# Side-chain preferences at a nanobody interface with KdsC

A lone histidine lies among the leucines and charged residues of a mostly helical site on KdsC, the bacterial 3-deoxy-D-manno-octulosonate 8-phosphate phosphatase. This enzyme was the target of a 117-residue nanobody. All structures and binding outcomes described here were predicted by computer, and none was measured.

Target sequence: MTKKLNFSDIEILVFDVDGVLTDGKIYLSENGVETKTFFAHDGAGMKLAKKSGLKVGMISARTSHAASLRAKELGVDFYIEGCKDKYKALKPLLEEFKIDVKNLFYMGDDIVDIELLKLAAISATVPNAPEYIKDCADFVTSKNGGCGAVREVCDIILKEKGLLLKFLNSL

Starting nanobody: QVQLQESGGGLVQAGGSLRLSCKASGIISKNYLVTWYRQAPGKERELVALILPYDLTDTVDSVKGRFTISRDNVQNTVYLEMNNLKPEDTAVYYCNALNGERDENYWGQGTQVTVSS

Folding the sequences together gives this model.
Amino acid sequence: MTKKLNFSDIEILVFDVDGVLTDGKIYLSENGVETKTFFAHDGAGMKLAKKSGLKVGMISARTSHAASLRAKELGVDFYIEGCKDKYKALKPLLEEFKIDVKNLFYMGDDIVDIELLKLAAISATVPNAPEYIKDCADFVTSKNGGCGAVREVCDIILKEKGLLLKFLNSL
Amino acid sequence: QVQLQESGGGLVQAGGSLRLSCKASGIISKNYLVTWYRQAPGKERELVALILPYDLTDTVDSVKGRFTISRDNVQNTVYLEMNNLKPEDTAVYYCNALNGERDENYWGQGTQVTVSS
Repeated sequence: MTKKLNFSDIEILVFDVDGVLTDGKIYLSENGVETKTFFAHDGAGMKLAKKSGLKVGMISARTSHAASLRAKELGVDFYIEGCKDKYKALKPLLEEFKIDVKNLFYMGDDIVDIELLKLAAISATVPNAPEYIKDCADFVTSKNGGCGAVREVCDIILKEKGLLLKFLNSL
Repeated sequence: QVQLQESGGGLVQAGGSLRLSCKASGIISKNYLVTWYRQAPGKERELVALILPYDLTDTVDSVKGRFTISRDNVQNTVYLEMNNLKPEDTAVYYCNALNGERDENYWGQGTQVTVSS
């Protein structure tokens, strides 16, 4: 990261699916079956963040059975799909958790993410995102979407908040 | 299944250095968080250092600047470089490998480090 960011107030991590948890490719068969590929390291990072006391959520403009299965497998605090306005969809959940955008980390990679990238206390995008998306985020990961970008973020946040050491000492 | 074996312990004079190794019998993917713990006689086990995927590391304050953790993915081994050793560093050192995705948690048998004054 090129500037020092303060993660101390982050309480909730919210990740876009396509292009962030995945490589952004959409695999369609001749029968119309959609397939997604997820990276195990990203999942391990999300689970560790949750075990360390953070809320973890997924959000997508698309509906996808594969993404829904992944959300259940990871045990995320919420999964929002099929939304055209991501902040409008997310806002009621933040209110339910009594969490403000000042406590929000957001990661996304496309136009639909711009509002949340700007509103979140800290935001990130991936190397393959367009420059105008990178301009909206606080930093760009070194790893690509679907290839460790989410793990990189989880590790940074957990280390900077001291939560990883605290969790490991409780083992 | 993963089995961990620590090595590199021994007797060393205060101010000396040792390098501990934690070698895995199975493949430790980048998905594993690897941690060194130590336990002195009559004391509870305490965390010393950790290495995350992509080699992000952290150490506890009592060893900061003296201990360094690193990984060699070719050798499937995690190292703990211990410099400027003090008598209070005397303990059995254990490595632990954790994979949160699969809830896998593996411990080694430990290696004794003794620092004489």

Residues are numbered sequentially along each chain, without an antibody numbering scheme. In the starting model, binder Leu33, Leu47 and Leu50 covered a hydrophobic patch formed by target Leu164, Leu165 and Leu168. The binder's CDR1 and CDR2 loops met the target histidine, His41, while CDR3 lay along the same helix and reached target Arg70. At each step, a script mutated the best design so far, here called the incumbent, and the variant was compared with it.

## 1. Glutamate 101 to leucine

In terms of predicted binding, mutating glutamate 101 to leucine in CDR3 was a setback relative to the incumbent. The glutamate had rested against target Gly43 and Ala44, made hydrogen bonds with Ala44 and Lys47, and formed a salt bridge with Arg70, despite the like charge of Glu73 nearby. The variant could not be placed reliably on the target. Leucine cannot pair with an arginine, so loss of the carboxylate was a plausible cause.

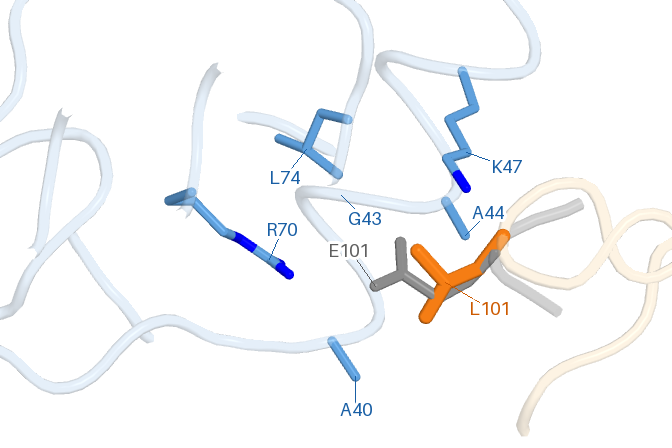
Glutamate 101 to leucine, with the old side chain in gray, the new one in orange, and target residues including Ala44, Lys47 and Arg70 in blue. Dashes in these pictures mark polar contacts in a single prediction; the text follows the consensus of the predictions, so the two can differ.

## 2. Serine 29 to tyrosine

The computed outcome of serine 29 to tyrosine, in CDR1, was a loss of engagement with the target. The serine had made no persistent contact with KdsC, and the variant had no well-defined binding mode. The contacts therefore did not explain the result.

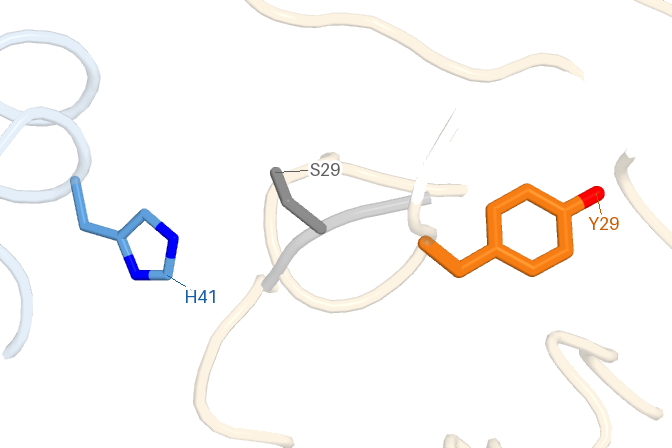
Serine 29 to tyrosine, superimposed on the earlier design's pose, with target His41.

## 3. Proline 53 to valine and tyrosine 54 to asparagine

If tested, the CDR2 pair of proline 53 to valine and tyrosine 54 to asparagine would be expected to fall behind the incumbent. The proline had leaned on target Arg151, while the tyrosine had hydrogen-bonded to target His41 and lain against Lys143. No dependable complex emerged for the variant. Asparagine can form hydrogen bonds but lacks the reach and broad face of tyrosine, which may have mattered, although the two mutations were not separated.

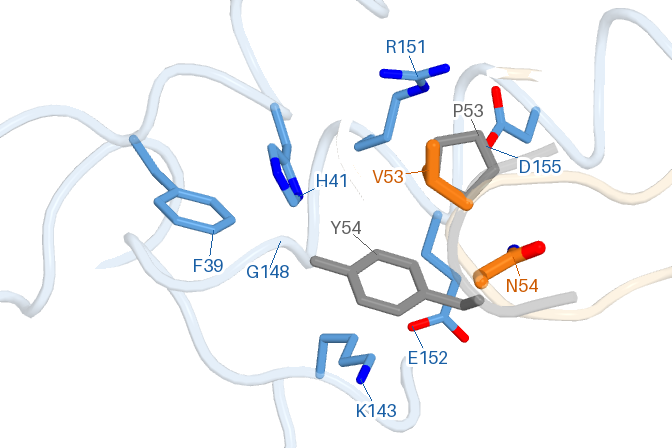
Proline 53 to valine and tyrosine 54 to asparagine, with target residues including His41, Lys143 and Arg151.

## 4. Glutamate 101 to valine

Glutamate 101 to valine appeared to leave predicted affinity lower. The salt bridge to target Arg70 was no longer possible, and the nanobody's position became uncertain. A smaller hydrophobic residue had thus lost ground just as leucine had, suggesting that the difficulty lay more in the missing charge and hydrogen bonding than in bulk.

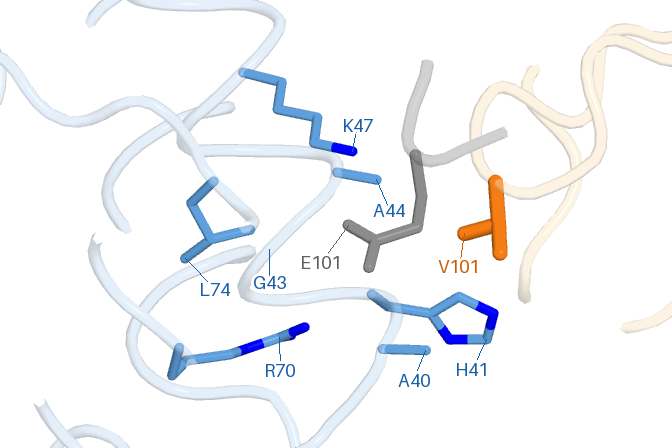
Glutamate 101 to valine, with target residues including Gly43, Ala44, Lys47 and Arg70.

## 5. Glycine 100 to aspartate

With glycine 100 mutated to aspartate in CDR3, modelled affinity went down. The glycine had only grazed target Lys47 and Lys51. An acid might seem suited to those lysines, but the variant gave no trustworthy pose in which to look for a salt bridge. One possibility was that the carboxylate lay too close against the target helix to remain solvated.

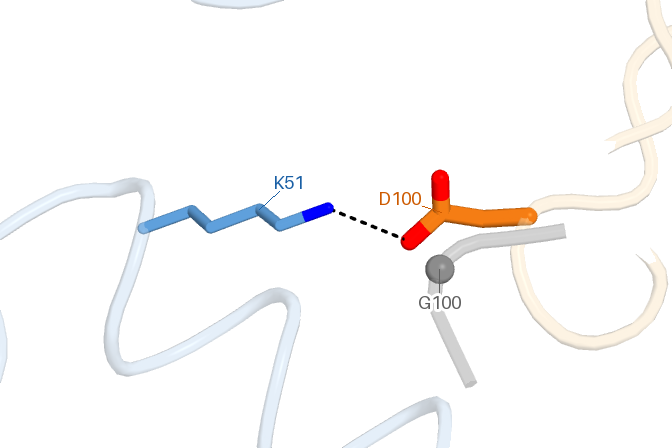
Glycine 100 to aspartate, with target Lys51.

## 6. Asparagine 99 to proline and glutamate 101 to glycine

Following asparagine 99 to proline and glutamate 101 to glycine, the nanobody was predicted to bind less tightly. The asparagine had held no lasting target contact, whereas glycine removed the side chain that reached target Arg70. The variant's binding mode was unresolved. The result agreed with the earlier losses at position 101, though either new residue could also have altered the CDR3 backbone.

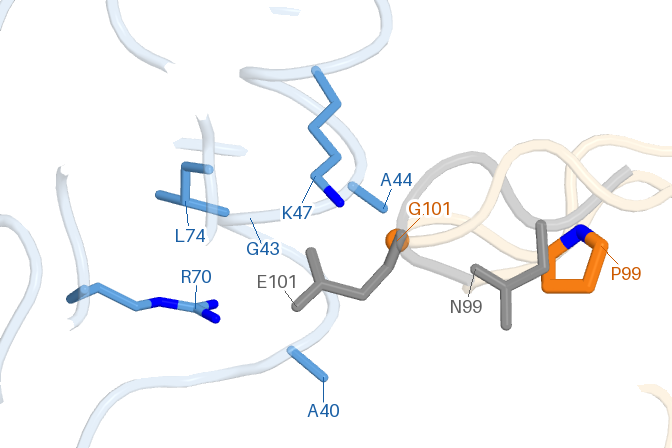
Asparagine 99 to proline and glutamate 101 to glycine, superimposed on the earlier design's pose, with target residues including Ala44, Lys47 and Arg70.

## 7. Tyrosine 54 to arginine and leucine 56 to threonine

For predicted binding, tyrosine 54 to arginine with leucine 56 to threonine was a move backward from the incumbent. These CDR2 mutations removed both the ring that met target His41 and Lys143 and the leucine that lay against target Asp155 and Lys159. New contacts could not be assigned with confidence. Repulsion between the arginine and target Lys143 or Arg151 was conceivable, but the threonine's share remained unknown.

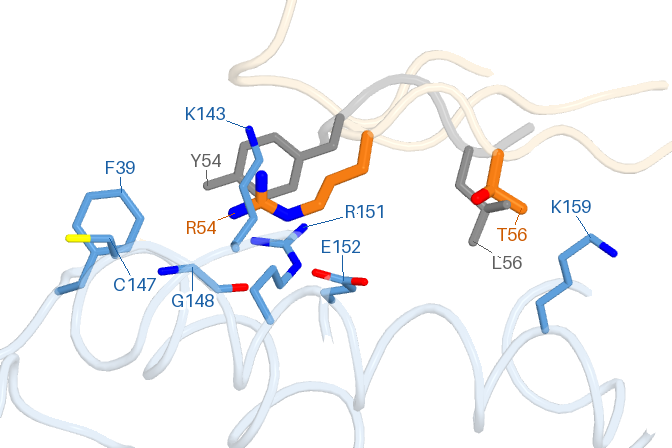
Tyrosine 54 to arginine and leucine 56 to threonine, with target residues including Lys143, Arg151, Glu152 and Lys159.

## 8. Leucine 50 to asparagine and tyrosine 54 to histidine

The result of leucine 50 to asparagine and tyrosine 54 to histidine, both in CDR2, was a loss in computed engagement. The leucine had touched target Leu164, Leu165 and Leu168, and the variant found no convincing placement. An amide would have had few hydrogen-bond partners on that patch, and histidine might have fallen short of target His41. Either mutation could have been responsible.

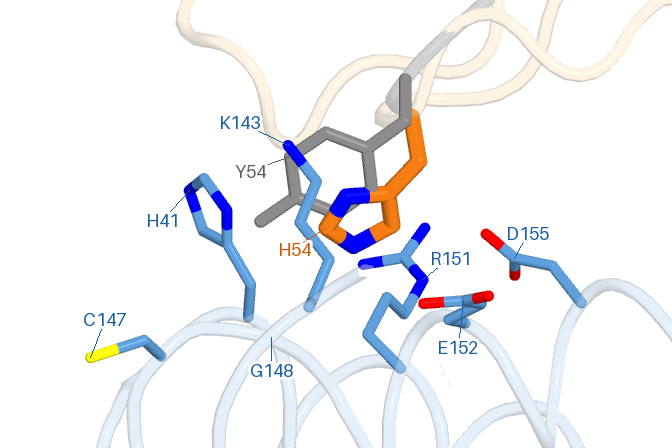
Tyrosine 54 to histidine, with target residues including His41, Lys143 and Arg151.

## 9. Asparagine 31 to aspartate and leucine 33 to glutamine

A nanobody carrying asparagine 31 to aspartate and leucine 33 to glutamine in CDR1 was expected to trail the incumbent. The asparagine had rested on target His41, and the leucine on target Leu164 and Leu168. The variant's geometry was too uncertain to interpret. A polar group facing the leucine patch was a likely liability, although the added charge might also have contributed.

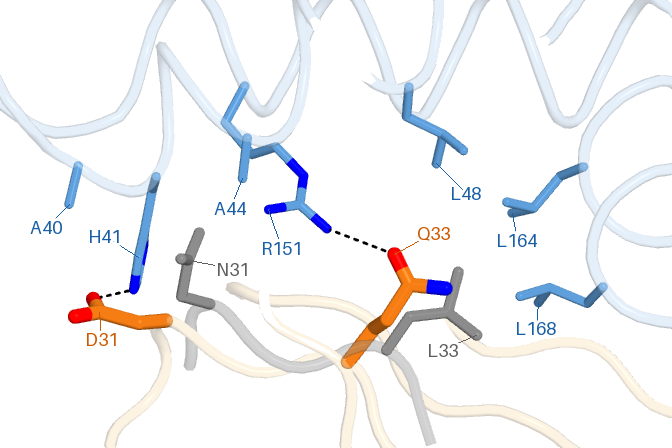
Asparagine 31 to aspartate and leucine 33 to glutamine, with target residues including His41, Leu164 and Leu168.

## 10. Leucine 56 to serine

Leucine 56 to serine seemed to leave predicted affinity about where it was. Packing against target Asp155 and Lys159 gave way to a hydrogen bond with Lys159. The backbone of binder Thr57 also bonded to that lysine, while binder Asp58 lost contact with target Leu165. The polar gains apparently offset the lost packing, and the starting design remained the incumbent.

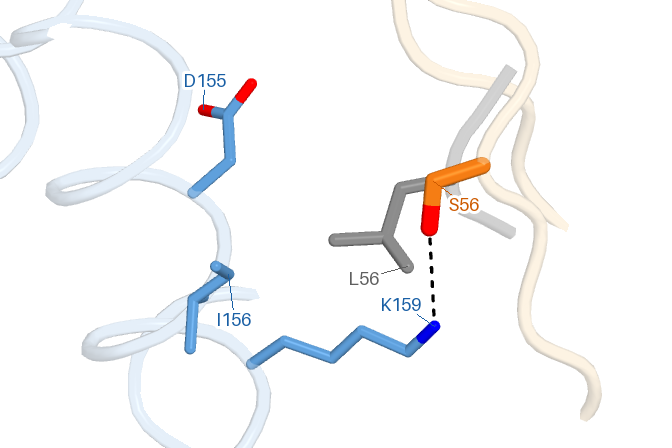
Leucine 56 to serine, with target Asp155, Ile156 and Lys159.

## 11. Leucine 33 to asparagine

Under leucine 33 to asparagine, computed affinity fell. A short amide replaced the hydrocarbon that had met target Leu164 and Leu168, and no reliable bound arrangement was found. Because this mutation stood alone, it supported the inference from step 9 that binder position 33 preferred a nonpolar side chain.

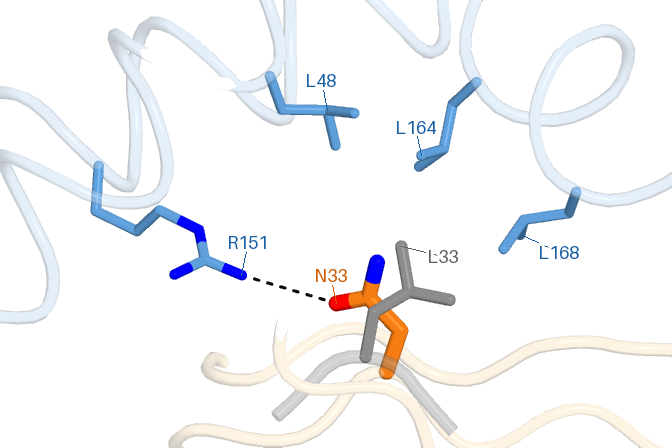
Leucine 33 to asparagine, with target Leu48, Arg151, Leu164 and Leu168.

## 12. Proline 53 to valine and glycine 100 to alanine

After proline 53 to valine and glycine 100 to alanine, the nanobody was predicted to bind far more tightly. The valine kept the proline's contact with target Arg151, and the alanine settled against target Lys47 and Leu48, where glycine had scarcely reached the surface. Binder Tyr54 gained contact with target Gly148, while binder Asn31 lost its packing on target His41.

A methyl group may have filled a small gap ill suited to the aspartate of step 5. Neither mutation was tried alone, however, and the valine's earlier appearance had been confounded by the loss of binder Tyr54. Both were carried forward in the new incumbent.

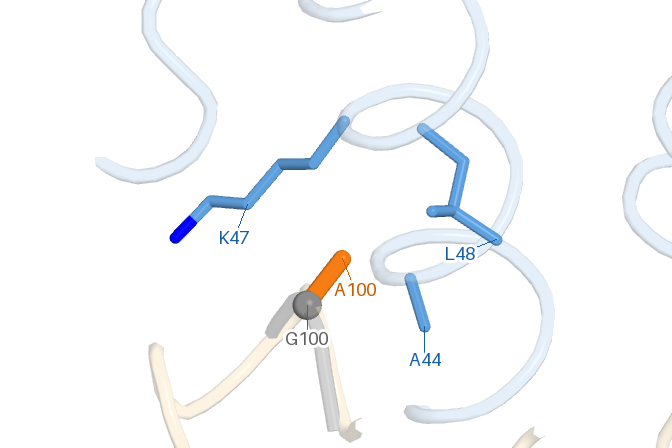
Glycine 100 to alanine, with target Ala44, Lys47 and Leu48.

## 13. Glutamate 101 to tryptophan

In terms of modelled binding, glutamate 101 to tryptophan was a large setback from the new incumbent. The indole touched target Ala44, but the salt bridge to Arg70, the backbone hydrogen bond to Lys47 and the contact with Gly43 disappeared. Binder Ala100 also parted from target Leu48. Removing the like charge near target Glu73 apparently did not compensate, and aromatic bulk seemed a poor substitute for the acid.

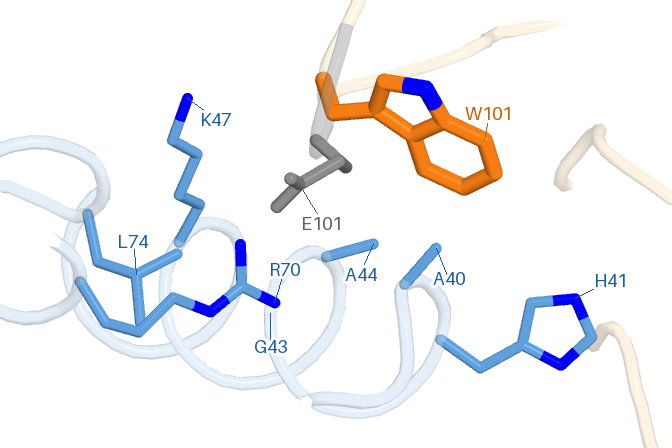
Glutamate 101 to tryptophan, with target residues including Ala44, Lys47 and Arg70.

## 14. Leucine 52 to tyrosine and tyrosine 54 to lysine

The predicted outcome of leucine 52 to tyrosine with tyrosine 54 to lysine was a severe loss of engagement. In the incumbent's CDR2, the leucine had sat against target Asp155 and Leu164. The tyrosine had hydrogen-bonded to target His41 and nestled among Lys143, Gly148, Arg151 and Glu152. The variant could not be positioned with any certainty. Crowding at position 52 and the exchange of a ring for a positive charge at position 54 were both plausible causes.

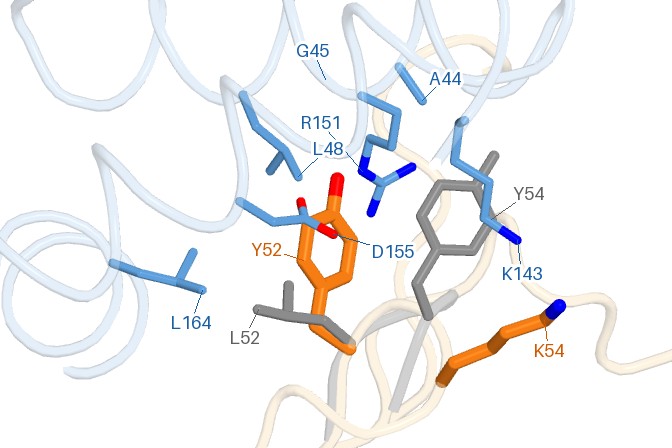
Leucine 52 to tyrosine and tyrosine 54 to lysine, superimposed on the earlier design's pose, with target residues including Lys143, Arg151, Asp155 and Leu164.

## 15. Leucine 56 to methionine and aspartate 58 to glutamate

If tested, leucine 56 to methionine with aspartate 58 to glutamate, both in CDR2, would be expected to come out ahead of the incumbent. The methionine retained contact with target Lys159 but not Asp155, and the glutamate lay against target Lys159 and Leu165 as the aspartate had. Elsewhere, binder framework residue Arg45 gained a hydrogen bond to the backbone of target Leu171, and binder Glu101 reached target Ala40. Binder Leu50 left target Leu165, and binder Asp103 lost its salt bridge to target Lys51.

The longer side chains may have let the nanobody settle differently, though the benefit could not be assigned to either. The double mutant became the incumbent.

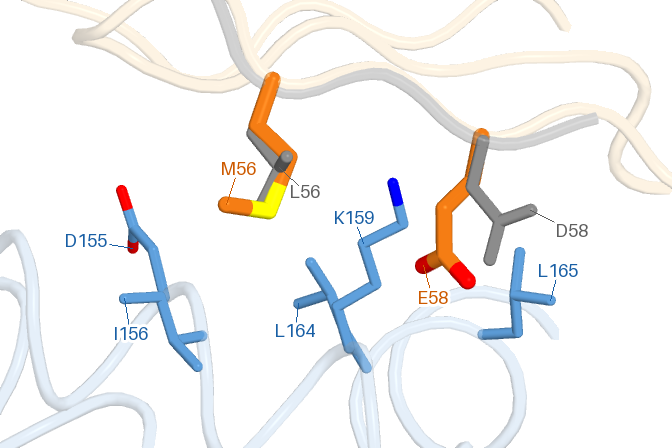
Leucine 56 to methionine and aspartate 58 to glutamate, with target residues including Asp155, Lys159 and Leu165.

## 16. Leucine 50 to alanine

Leucine 50 to alanine appeared to leave computed affinity higher. The leucine had pressed against target Leu164 and Leu168, whereas the alanine merely brushed Leu168. However, binder Met56 now reached target Asp155, and binder Leu98 in CDR3 met target Phe167. Trimming the side chain, without adding the polarity of the asparagine in step 8, may have allowed the surrounding surfaces to fit more closely. The mutation was retained.

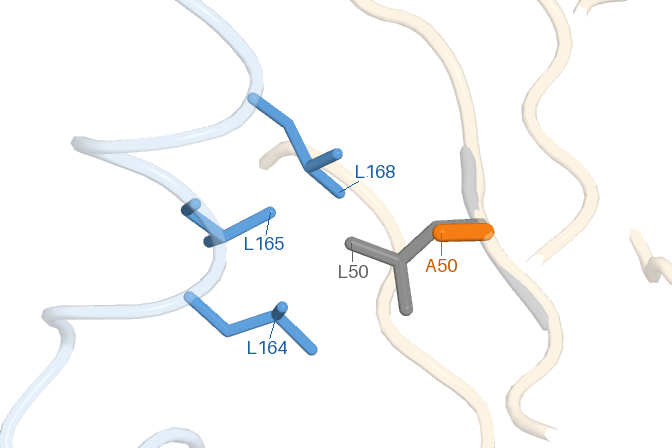
Leucine 50 to alanine, with target Leu164, Leu165 and Leu168.

## What the predictions favored

The best design came from step 16 and was predicted to bind far better than the starting nanobody. It combined leucine 50 to alanine, proline 53 to valine, leucine 56 to methionine, aspartate 58 to glutamate and glycine 100 to alanine.

Final nanobody: QVQLQESGGGLVQAGGSLRLSCKASGIISKNYLVTWYRQAPGKERELVAAILVYDMTETVDSVKGRFTISRDNVQNTVYLEMNNLKPEDTAVYYCNALNAERDENYWGQGTQVTVSS

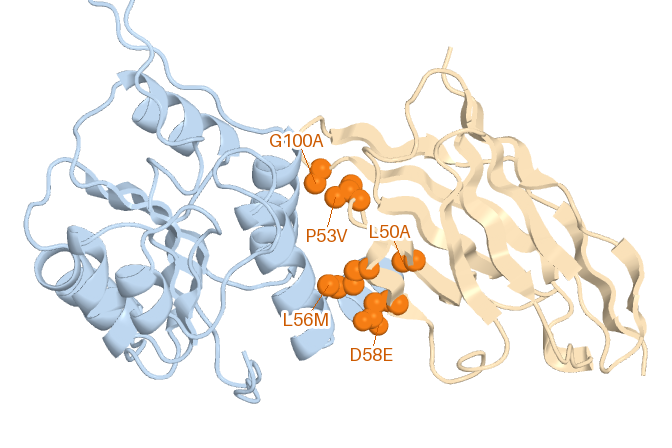
The whole final complex, with the target in pale blue, the binder in pale orange, and side chains that differ from the start as orange spheres.

In CDR3, the predictions favored glutamate at position 101, paired with target Arg70, beside a small nonpolar alanine at 100 facing target Ala44 and Leu48. That alanine was favored jointly with valine at 53, which lay against target His41 and Arg151. Binder Tyr54, bonded to target His41, and binder Leu52 appeared worth keeping, although they were only ever replaced alongside other mutations.

Over the target's leucine patch, the favored surface was nonpolar without excess bulk: leucine at binder position 33 and alanine at 50, next to the unvaried framework residues Tyr37 and Leu47. The region facing target Lys159 was more permissive, tolerating serine at binder position 56 and favoring methionine there together with glutamate at 58. The predictions argued against hydrophobic replacements at binder position 101, aspartate at 100, amides at 33 and, for reasons the contacts did not reveal, tyrosine at 29.